Fitting a nanobody to an HMA domain

The target was an HMA (heavy-metal-associated) domain-containing protein from Negativicutes, possibly a single domain of it. Its binding site comprised two loops and the adjoining helices.

Target sequence: MVLGKEPHNMERTLNVKGMMCVNCQKHVHDALLAMDGVSAVDVNLEKGTAKVTASREIPMDEFRSVISEAGYELA

Starting nanobody: QVQLQESGGGLVQAGGSLRLSCAASGFTVEFFNMGWYRQAPGKEREFVAAIIRGGITDYADSVKGRFTISRDNAKNTVYLQMNSLKPEDTAVYYCAAKGRLDGDFHEYWGQGTQVTVSS

A model of the two together, with the target as the first chain:
């Protein structure tokens, strides 16, 4: 059995434009949480941020695609 | 050229009603997240109500049950019906539009309309 590196959770805070209300917050939360390897999402509507915890390094372009398809903008 | 024009503000006694209008040009309100925010003197601008793409509405707790946001796509206009007004609703009310136009994301704001509720 090959000894691998222990999983290292990455944490990334994203700046998200376009959220106005709780339904927007929920939409962004659910879209990010559905990404492969994402275990937690904390969306702050007032600050316009989403903190993502994942079991893999996720490229920024992947986040951008998800946020853009949901109808928002990754800043 | 994008423009948001608010109207319908004024002075009203507590318990009264007003309807605000936000007429938009340069984009289609149906395809944007549209909302109303307000700012009282000495306070931060706060969320009031939104009608997002798909027609889903949401409200700040302080106005829920008293205010109704609606959209008339034919007139490209968003409304805020404000009932049972209280002195604490006194503020400048701003129309906001957030969405994508010609491939770019934009946040547009109106100039605001004053609402004053006297006791």
């Amino acid at each position: 059995m090959v000894l691998g590196k222990e999983p290292h959770n990455m944490e990334r805070t994203l700046n998200v434009k376009g959220m106005m209300c709780v339904n927007c917050q929920k939409h962004v939360h659910d879209a990010l949480l559905a990404m492969d390897g994402v275990s937690a999402v904390d969306v702050n509507l007032e600050k316009g941020t989403a903190k993502v915890t994942a079991s893999r390094e996720i490229p920024m372009d992947e986040f951008r695609s998800v946020i853009s398809e949901a109808g928002y903008e990754l800043a | 050229q994008v423009q948001l024009q608010e109207s319908g503000g004024g002075l009203v006694q507590a318990g009264g009603s007003l309807r605000l209008s936000c007429a938009a040009s340069g984009f289609t309100v149906e395809f944007f997240n549209m909302g109303w925010y307000r700012q009282a003197p000495g306070k931060e601008r706060e969320f009031v109500a939104a009608i997002i793409r798909g027609g889903i509405t949401d409200y700040a707790d302080s106005v829920k049950g008293r205010f109704t946001i609606s959209r008339d796509n034919a007139k490209n206009t968003v409304y805020l019906q404000m009932n049972s007004l209280k002195p604490e609703d006194t503020a400048v009310y701003y129309c906001a539009a957030k969405g994508r136009l010609d491939g770019d994301f934009h946040e547009y704001w109106g100039q605001g309309t004053q609402v004053t509720v006297s006791s």

Every structure and every effect on binding described here was computed rather than measured. Numbering is sequential along each chain, without an antibody scheme. Each step made substitutions in the template, meaning the best design so far.

At the start, binder Asn33, Phe47, Ala50 and Lys98 surrounded target Met20, while binder Phe47 and Asp58 lay against target Cys21. In CDR3, Arg100 formed a salt bridge with target Glu73, and Phe105 spanned both target loops.

The first step changed Thr57 to Ile in CDR2 and Phe105 to Tyr in CDR3. The threonine had grazed target Asn23, and the phenylalanine had rested on target Lys17, Gly18, Tyr72 and Glu73. The target was predicted to be bound better than by the starting design, and the variant became the template. Ile57 made no steady contact, while Tyr105 stayed against target Lys17 and Gly18 and hydrogen-bonded to the latter's backbone. Binder Asn33, Ile52 and Arg53 also gained contacts around target Gly71 and Tyr72. The added hydroxyl plausibly helped, though neither substitution was tested alone.

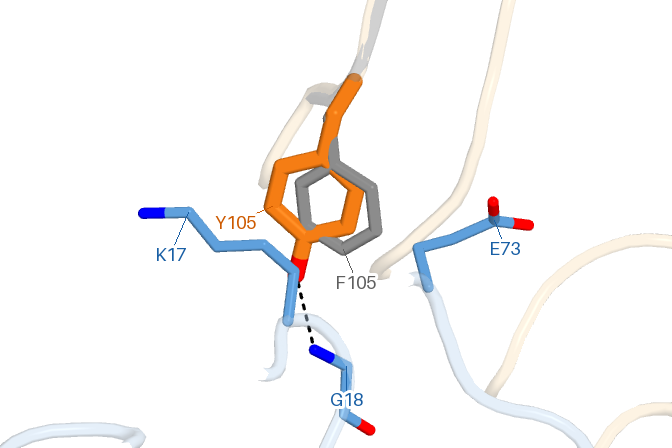
Binder Phe105 to Tyr, with the old side chain gray, the new one orange, and target Lys17, Gly18 and Glu73 blue. In every panel, a dashed line is a polar contact in that particular model; a bond that most other predictions lack is treated as absent in the text.

Next, CDR2 received Arg53 to Leu and Ile56 to Ser. The arginine had bonded to the backbone of target Ser68, Gly71 and Tyr72 and paired with Glu73, while the isoleucine had touched target His27. The pair was predicted to enhance affinity and was kept. The nanobody shifted, leaving Leu53 brushing target Ala70 and Gly71. Binder Ser56 and Ile52 now met target Asn23, and binder Arg100 settled against target Ser68 and Gly71. This new seating apparently outweighed the lost polar bonds.

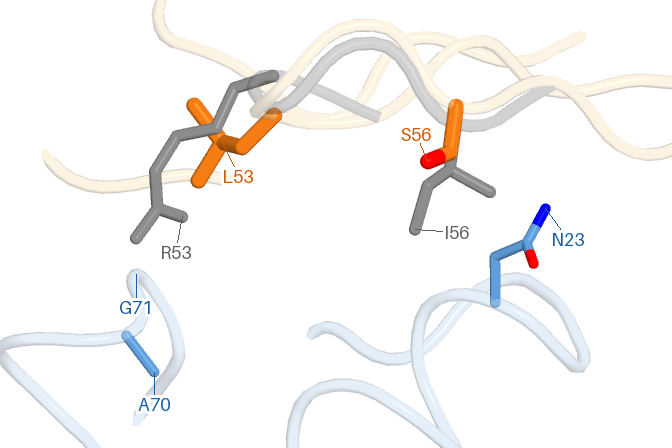
Binder Arg53 to Leu and Ile56 to Ser, overlaid in the new pose, with target Asn23, Ala70 and Gly71.

The third step combined Gly54 to Leu and Asp58 to Gly in CDR2 with Leu101 to Arg in CDR3. Only the aspartate had held a steady contact, with target Cys21. Predicted binding was enhanced, and all three were carried forward. Leu54 lay against target His27, Gly58 skimmed target Cys21 and Asn23, and Arg101 found no lasting partner. Covering the histidine ring and freeing space near the cysteine were both plausible contributions.

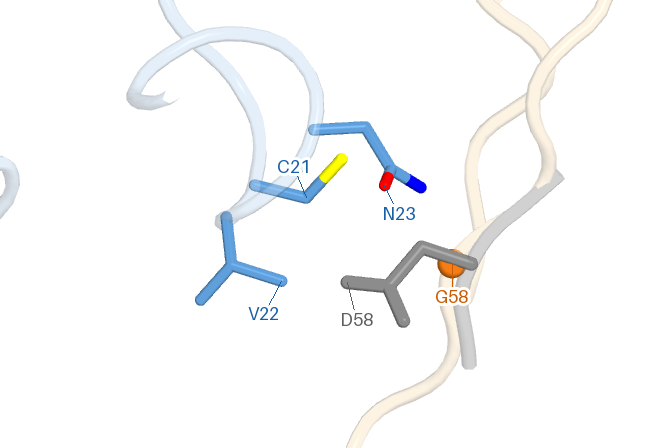
Binder Asp58 to Gly, with target Cys21, Val22 and Asn23.

Binder Gly58 to Gln was then paired with Gly99 to Asn in CDR3. The first glycine had lightly touched target Cys21 and Asn23, the second target Gly71. The computed verdict was a greatly impaired binder, so the template stood. No reliable pose emerged. Either position may have needed glycine's small size or backbone freedom.

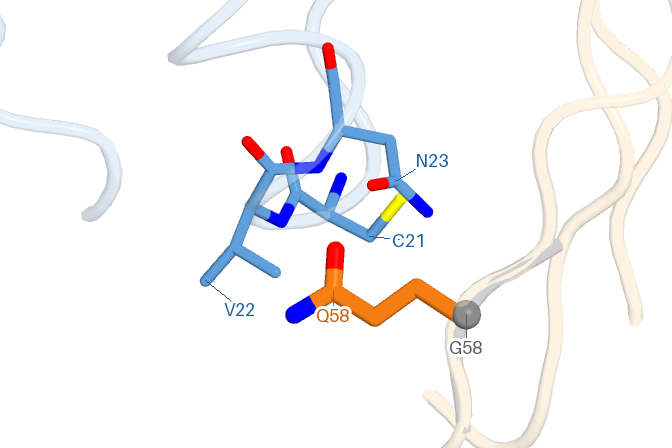
Binder Gly58 to Gln, overlaid on the earlier pose, with target Cys21, Val22 and Asn23.

At the base of CDR3, Ala96 to Met and Ala97 to Phe replaced two residues that just reached target Met20. The modelled interaction suffered badly, and the pair was dropped. The variant could not be placed with confidence, perhaps because the larger side chains crowded the base of the loop.

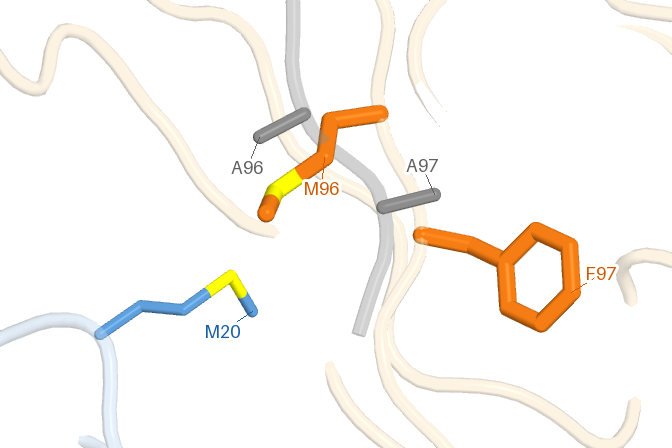
Binder Ala96 to Met and Ala97 to Phe, with target Met20.

The sixth step made Ala96 to Arg, Arg100 to Asn and Tyr105 to Ser in CDR3. The alanine had bordered target Met20, the arginine had engaged target Ser68 and Gly71 through Glu73, and the tyrosine had covered target Lys17, Gly18 and Glu73. The target was expected to be bound far worse than by the template, which was retained. The pose was uncertain. Losing a salt bridge, losing an aromatic ring and adding a bulky charge could each have contributed.

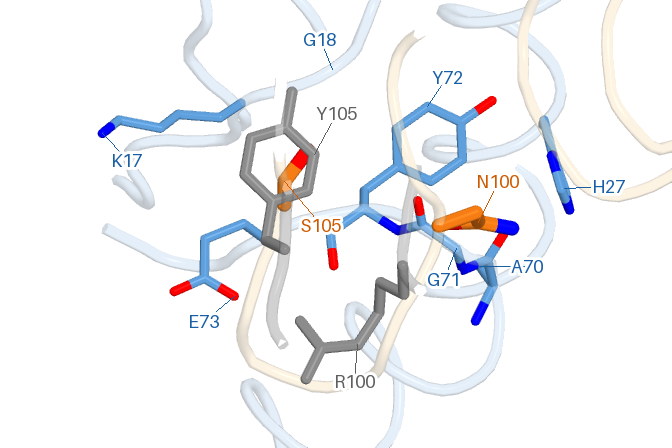
Binder Arg100 to Asn and Tyr105 to Ser, overlaid on the earlier pose, with target residues including Lys17, Gly18 and Glu73.

Binder Ala97 to Leu was tried alone, at a position on the fringe of target Met20. Predicted binding was sharply reduced, and alanine stayed. The leucine made no steady target contact, and binder Leu54 lost target His27. Extra bulk here seemed to disturb the fit elsewhere, consistent with the earlier variant carrying phenylalanine at this position.

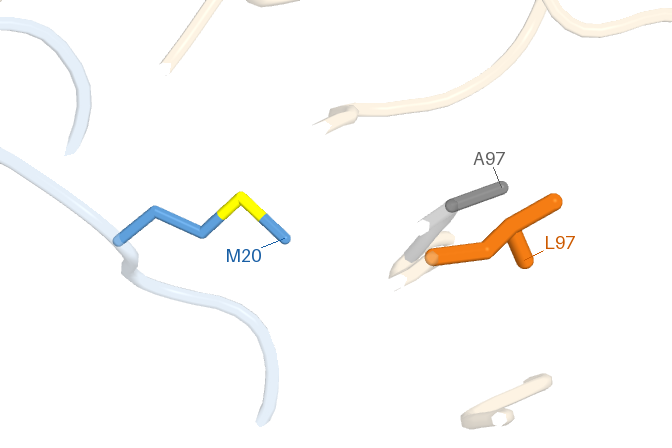
Binder Ala97 to Leu, with target Met20.

In CDR1, Gly35 to Pro altered another marginal neighbour of target Met20. The prediction was a much weaker binder, which was set aside. It had no dependable pose. Proline restricts the backbone and removes an amide hydrogen, so it may have distorted the surface beneath the methionine.

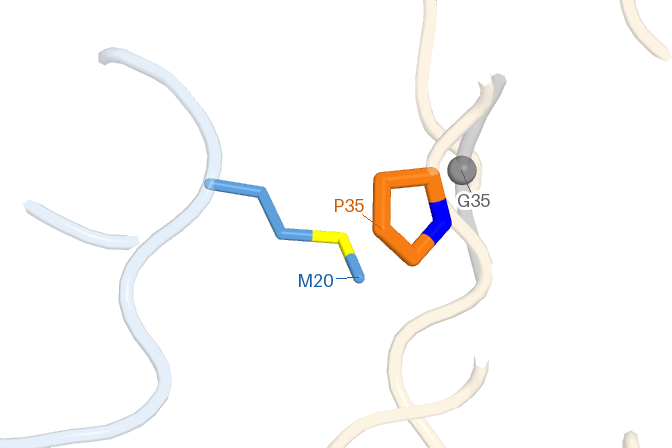
Binder Gly35 to Pro, overlaid on the earlier pose, with target Met20.

The ninth step made two reversions in the binder, Leu54 to Gly and Tyr105 to Phe. The leucine had covered target His27, and the tyrosine had bonded to the backbone of target Gly18. The predicted interaction suffered, and neither was kept. Gly54 had no stable contact, while Phe105 lay on target Lys17, Gly18, Tyr72 and Glu73 without the hydrogen bond. This suggested that the leucine, the hydroxyl or both mattered.

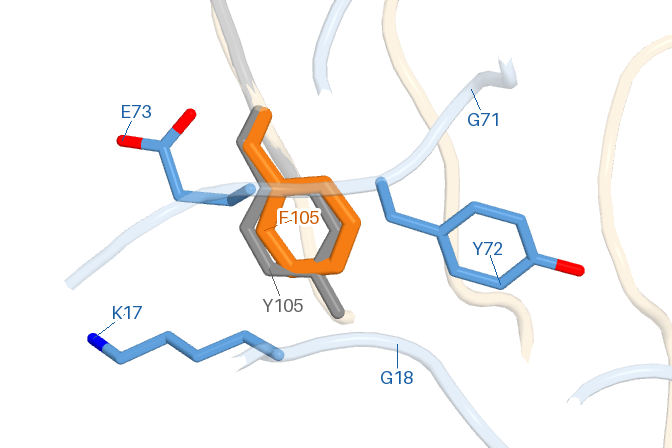
Binder Tyr105 to Phe, with target Lys17, Gly18 and Gly71 through Glu73.

In CDR2, Ile52 to Thr replaced a side chain resting on target Asn23 and Cys24. The target was predicted to be bound better, and this variant became the template. Thr52 only grazed target Cys21, Asn23 and Cys24, but neighbouring binder Leu53 now sat against target Gly71. A smaller, more polar residue may have suited the asparagine and let the loop settle closer.

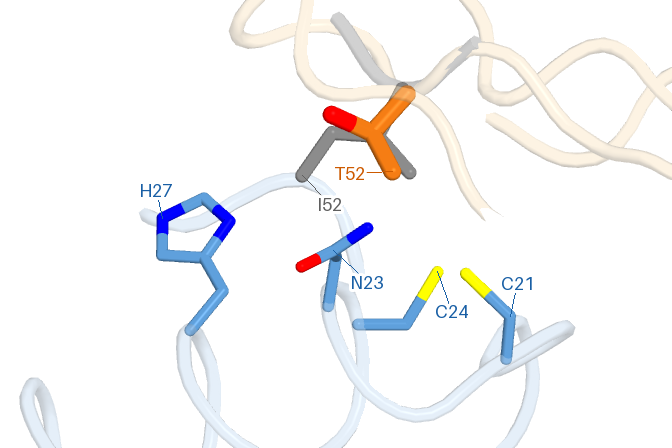
Binder Ile52 to Thr, with target Cys21, Asn23, Cys24 and His27.

Binder Leu53 to Ser then changed the residue lying on target Gly71. It was predicted to reduce affinity, so leucine remained. The serine held no steady contact, and binder Asn33 lost its hydrogen bond to target Tyr72. Glycine leaves its backbone exposed, and serine was probably too short to cover that patch.

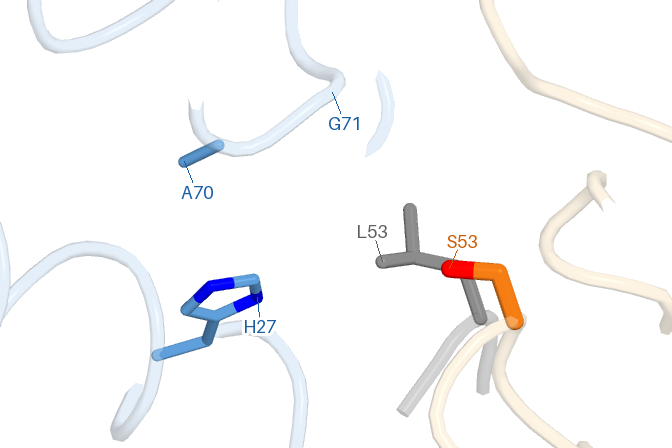
Binder Leu53 to Ser, with target His27, Ala70 and Gly71.

The twelfth step joined Asn33 to Ser in CDR1 with Arg100 to Ile in CDR3. The asparagine had touched target Met20 and bonded to target Tyr72 and the Gly18 backbone. The arginine had bonded to the backbone of target Tyr72 and paired with Glu73. Computed binding was greatly reduced, and both substitutions were discarded. No trustworthy arrangement was found. Serine has less reach and isoleucine cannot form a salt bridge, so either could have been responsible.

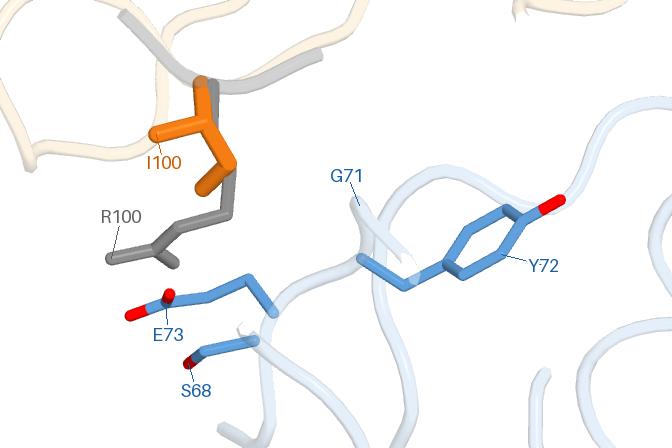
Binder Arg100 to Ile, with target Ser68 and Gly71 through Glu73.

Binder Asn33 to His followed alone, at the same junction of target Gly18, Met20 and Tyr72. The modelled verdict was a severely impaired binder, and asparagine stayed. Histidine preserved the contacts with target Met20 and Tyr72 but lacked the bond to the Gly18 backbone. Binder Leu53 also lost its seat on target Gly71, and binder Arg100 its bond to target Tyr72. The ring probably fitted poorly where the smaller amide had linked both target loops.

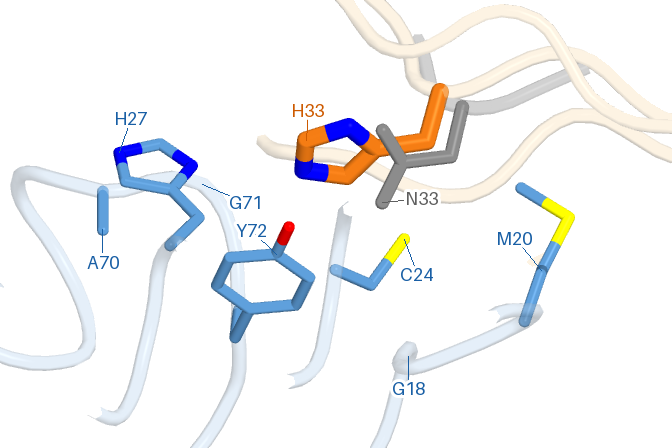
Binder Asn33 to His, with target residues including Gly18, Met20 and Tyr72.

Next came Arg100 to Ser and Tyr105 to Asn in CDR3. Both old residues had met target Glu73, with the arginine extending to target Ser68 and the tyrosine to target Lys17 and Gly18. The predicted interaction suffered heavily, leaving the template unchanged. The variant's placement was unresolved. Short polar side chains presumably could not supply the reach, charge and flat surface of the original pair.

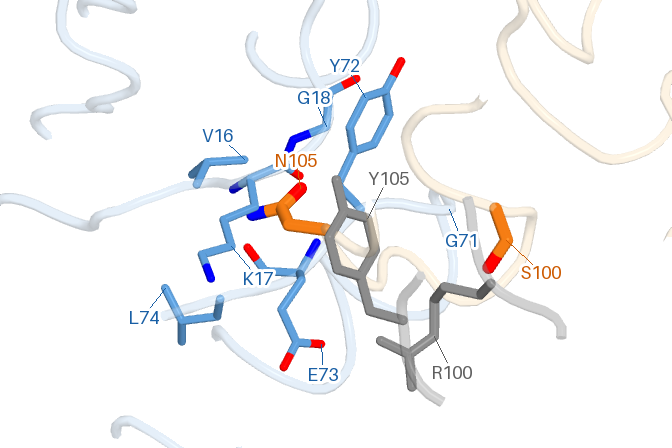
Binder Arg100 to Ser and Tyr105 to Asn, overlaid on the earlier pose, with target residues including Lys17, Gly18 and Glu73.

Also in CDR3, Lys98 to Asn replaced a side chain lying along target Gly18 and Met20. The target was expected to be bound far worse than by the template, and lysine was retained. No convincing complex was obtained. Lysine's long hydrocarbon stem may have provided packing that asparagine could not, although its charge might also have mattered.

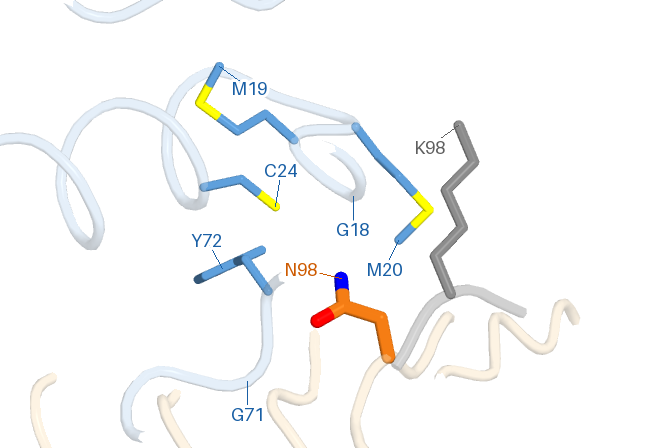
Binder Lys98 to Asn, with target residues including Gly18, Met19 and Met20.

The sixteenth step reverted Leu54 to Gly and Gly58 to Asp in CDR2. The leucine had rested on target His27, and the glycine had skirted target Cys21 and Asn23. The pair was predicted to reduce affinity greatly and was dropped. Asp58 touched target Cys21 and Val22 and bonded to the valine's backbone, but Gly54 made no lasting contact. Binder Asn33 lost its bond to target Tyr72, and binder Leu53 its packing against target Gly71. Gains on one side of the site apparently did not repay losses on the other.

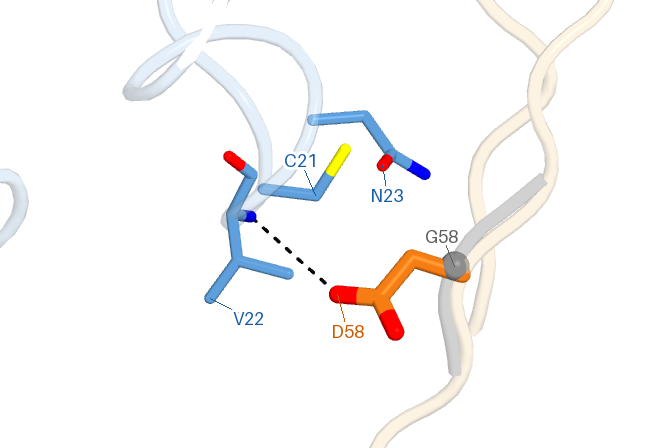
Binder Gly58 to Asp, with target Cys21, Val22 and Asn23.

The binder then received Ile57 to Ser, Arg100 to His and Tyr105 to Gln. The isoleucine's backbone had bonded to target Asn23, while the arginine and tyrosine had held target Glu73 and the backbones of Tyr72 and Gly18, respectively. Predicted binding fell steeply, and the template stood. With no reliable pose, the cause remained open. Serine could in principle keep a backbone bond, making the CDR3 substitutions the likelier explanation.

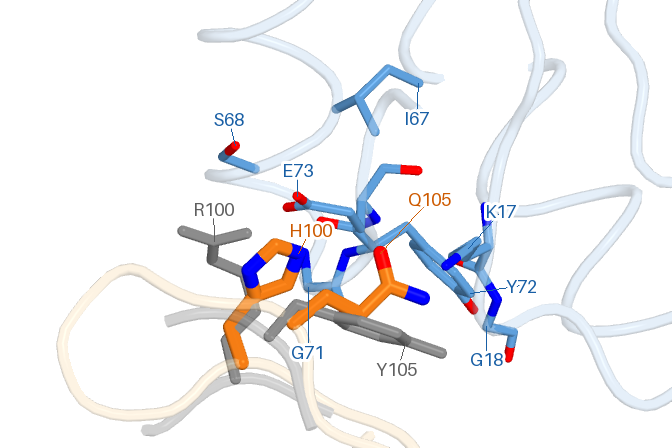
Binder Arg100 to His and Tyr105 to Gln, overlaid on the earlier pose, with target residues including Gly18, Tyr72 and Glu73.

Binder Lys98 to Tyr put a ring where lysine had touched target Gly18 and Met20. The computed interaction suffered severely, and the substitution was rejected. The nanobody could not be positioned with any certainty. Since both asparagine and tyrosine fared poorly, this position seemed to need lysine's slender, flexible shape, its charge, or both.

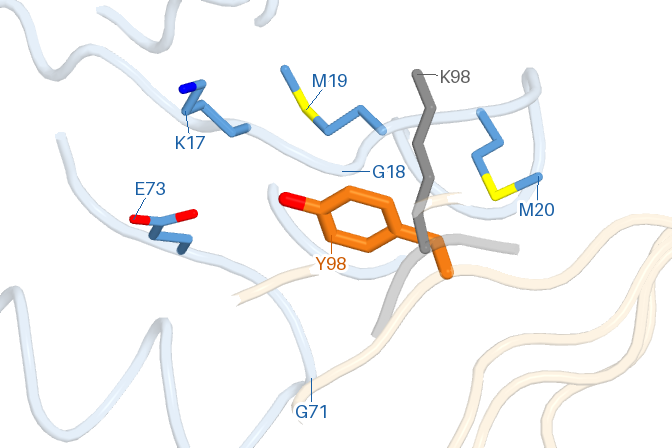
Binder Lys98 to Tyr, with target residues including Gly18, Met20 and Glu73.

The best design overall came from the tenth step. It carried Ile52 to Thr, Arg53 to Leu, Gly54 to Leu, Ile56 to Ser, Thr57 to Ile, Asp58 to Gly, Leu101 to Arg and Phe105 to Tyr. It was predicted to bind far better than the starting nanobody, with a confidently modelled interface.

Final sequence: QVQLQESGGGLVQAGGSLRLSCAASGFTVEFFNMGWYRQAPGKEREFVAAITLLGSIGYADSVKGRFTISRDNAKNTVYLQMNSLKPEDTAVYYCAAKGRRDGDYHEYWGQGTQVTVSS

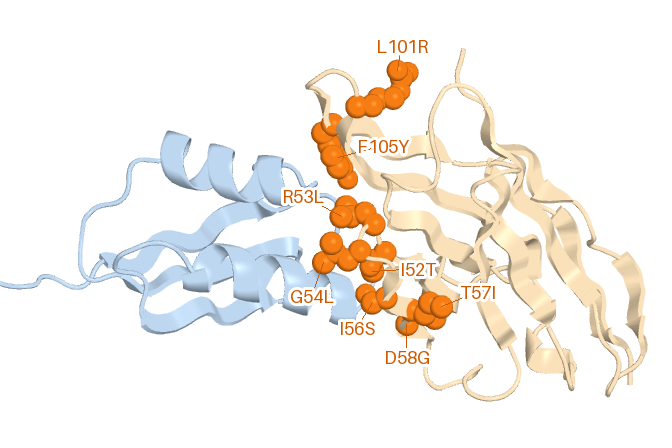
The final complex, with the target pale blue, the binder pale orange, and side chains differing from the start as orange spheres.

For this target, the predictions favored a binder that cradled target Met20 with Asn33, Ala50, Lys98 and the framework aromatics Tyr37 and Phe47. They favored a compact amide at binder position 33 to link target Gly18 and Tyr72, and a long, flexible lysine at 98. Arginine at binder position 100 supplied the charge facing target Glu73, and tyrosine at 105 offered a ring and a bond to target Gly18, although neither was changed alone. In CDR2, the preferred combination placed leucines at 53 and 54 against target Gly71 and His27, small residues at 52, 56 and 58 near target Asn23, and a backbone bond from 57 to that asparagine.

The predictions disfavored bulk at the binder's Ala96 and Ala97 pair, proline at 35, histidine at 33, asparagine or tyrosine at 98, and shortening 100 and 105 together. Small residues with little direct contact often appeared worth keeping, and the fit across both target loops seemed to count for more than an added local bond.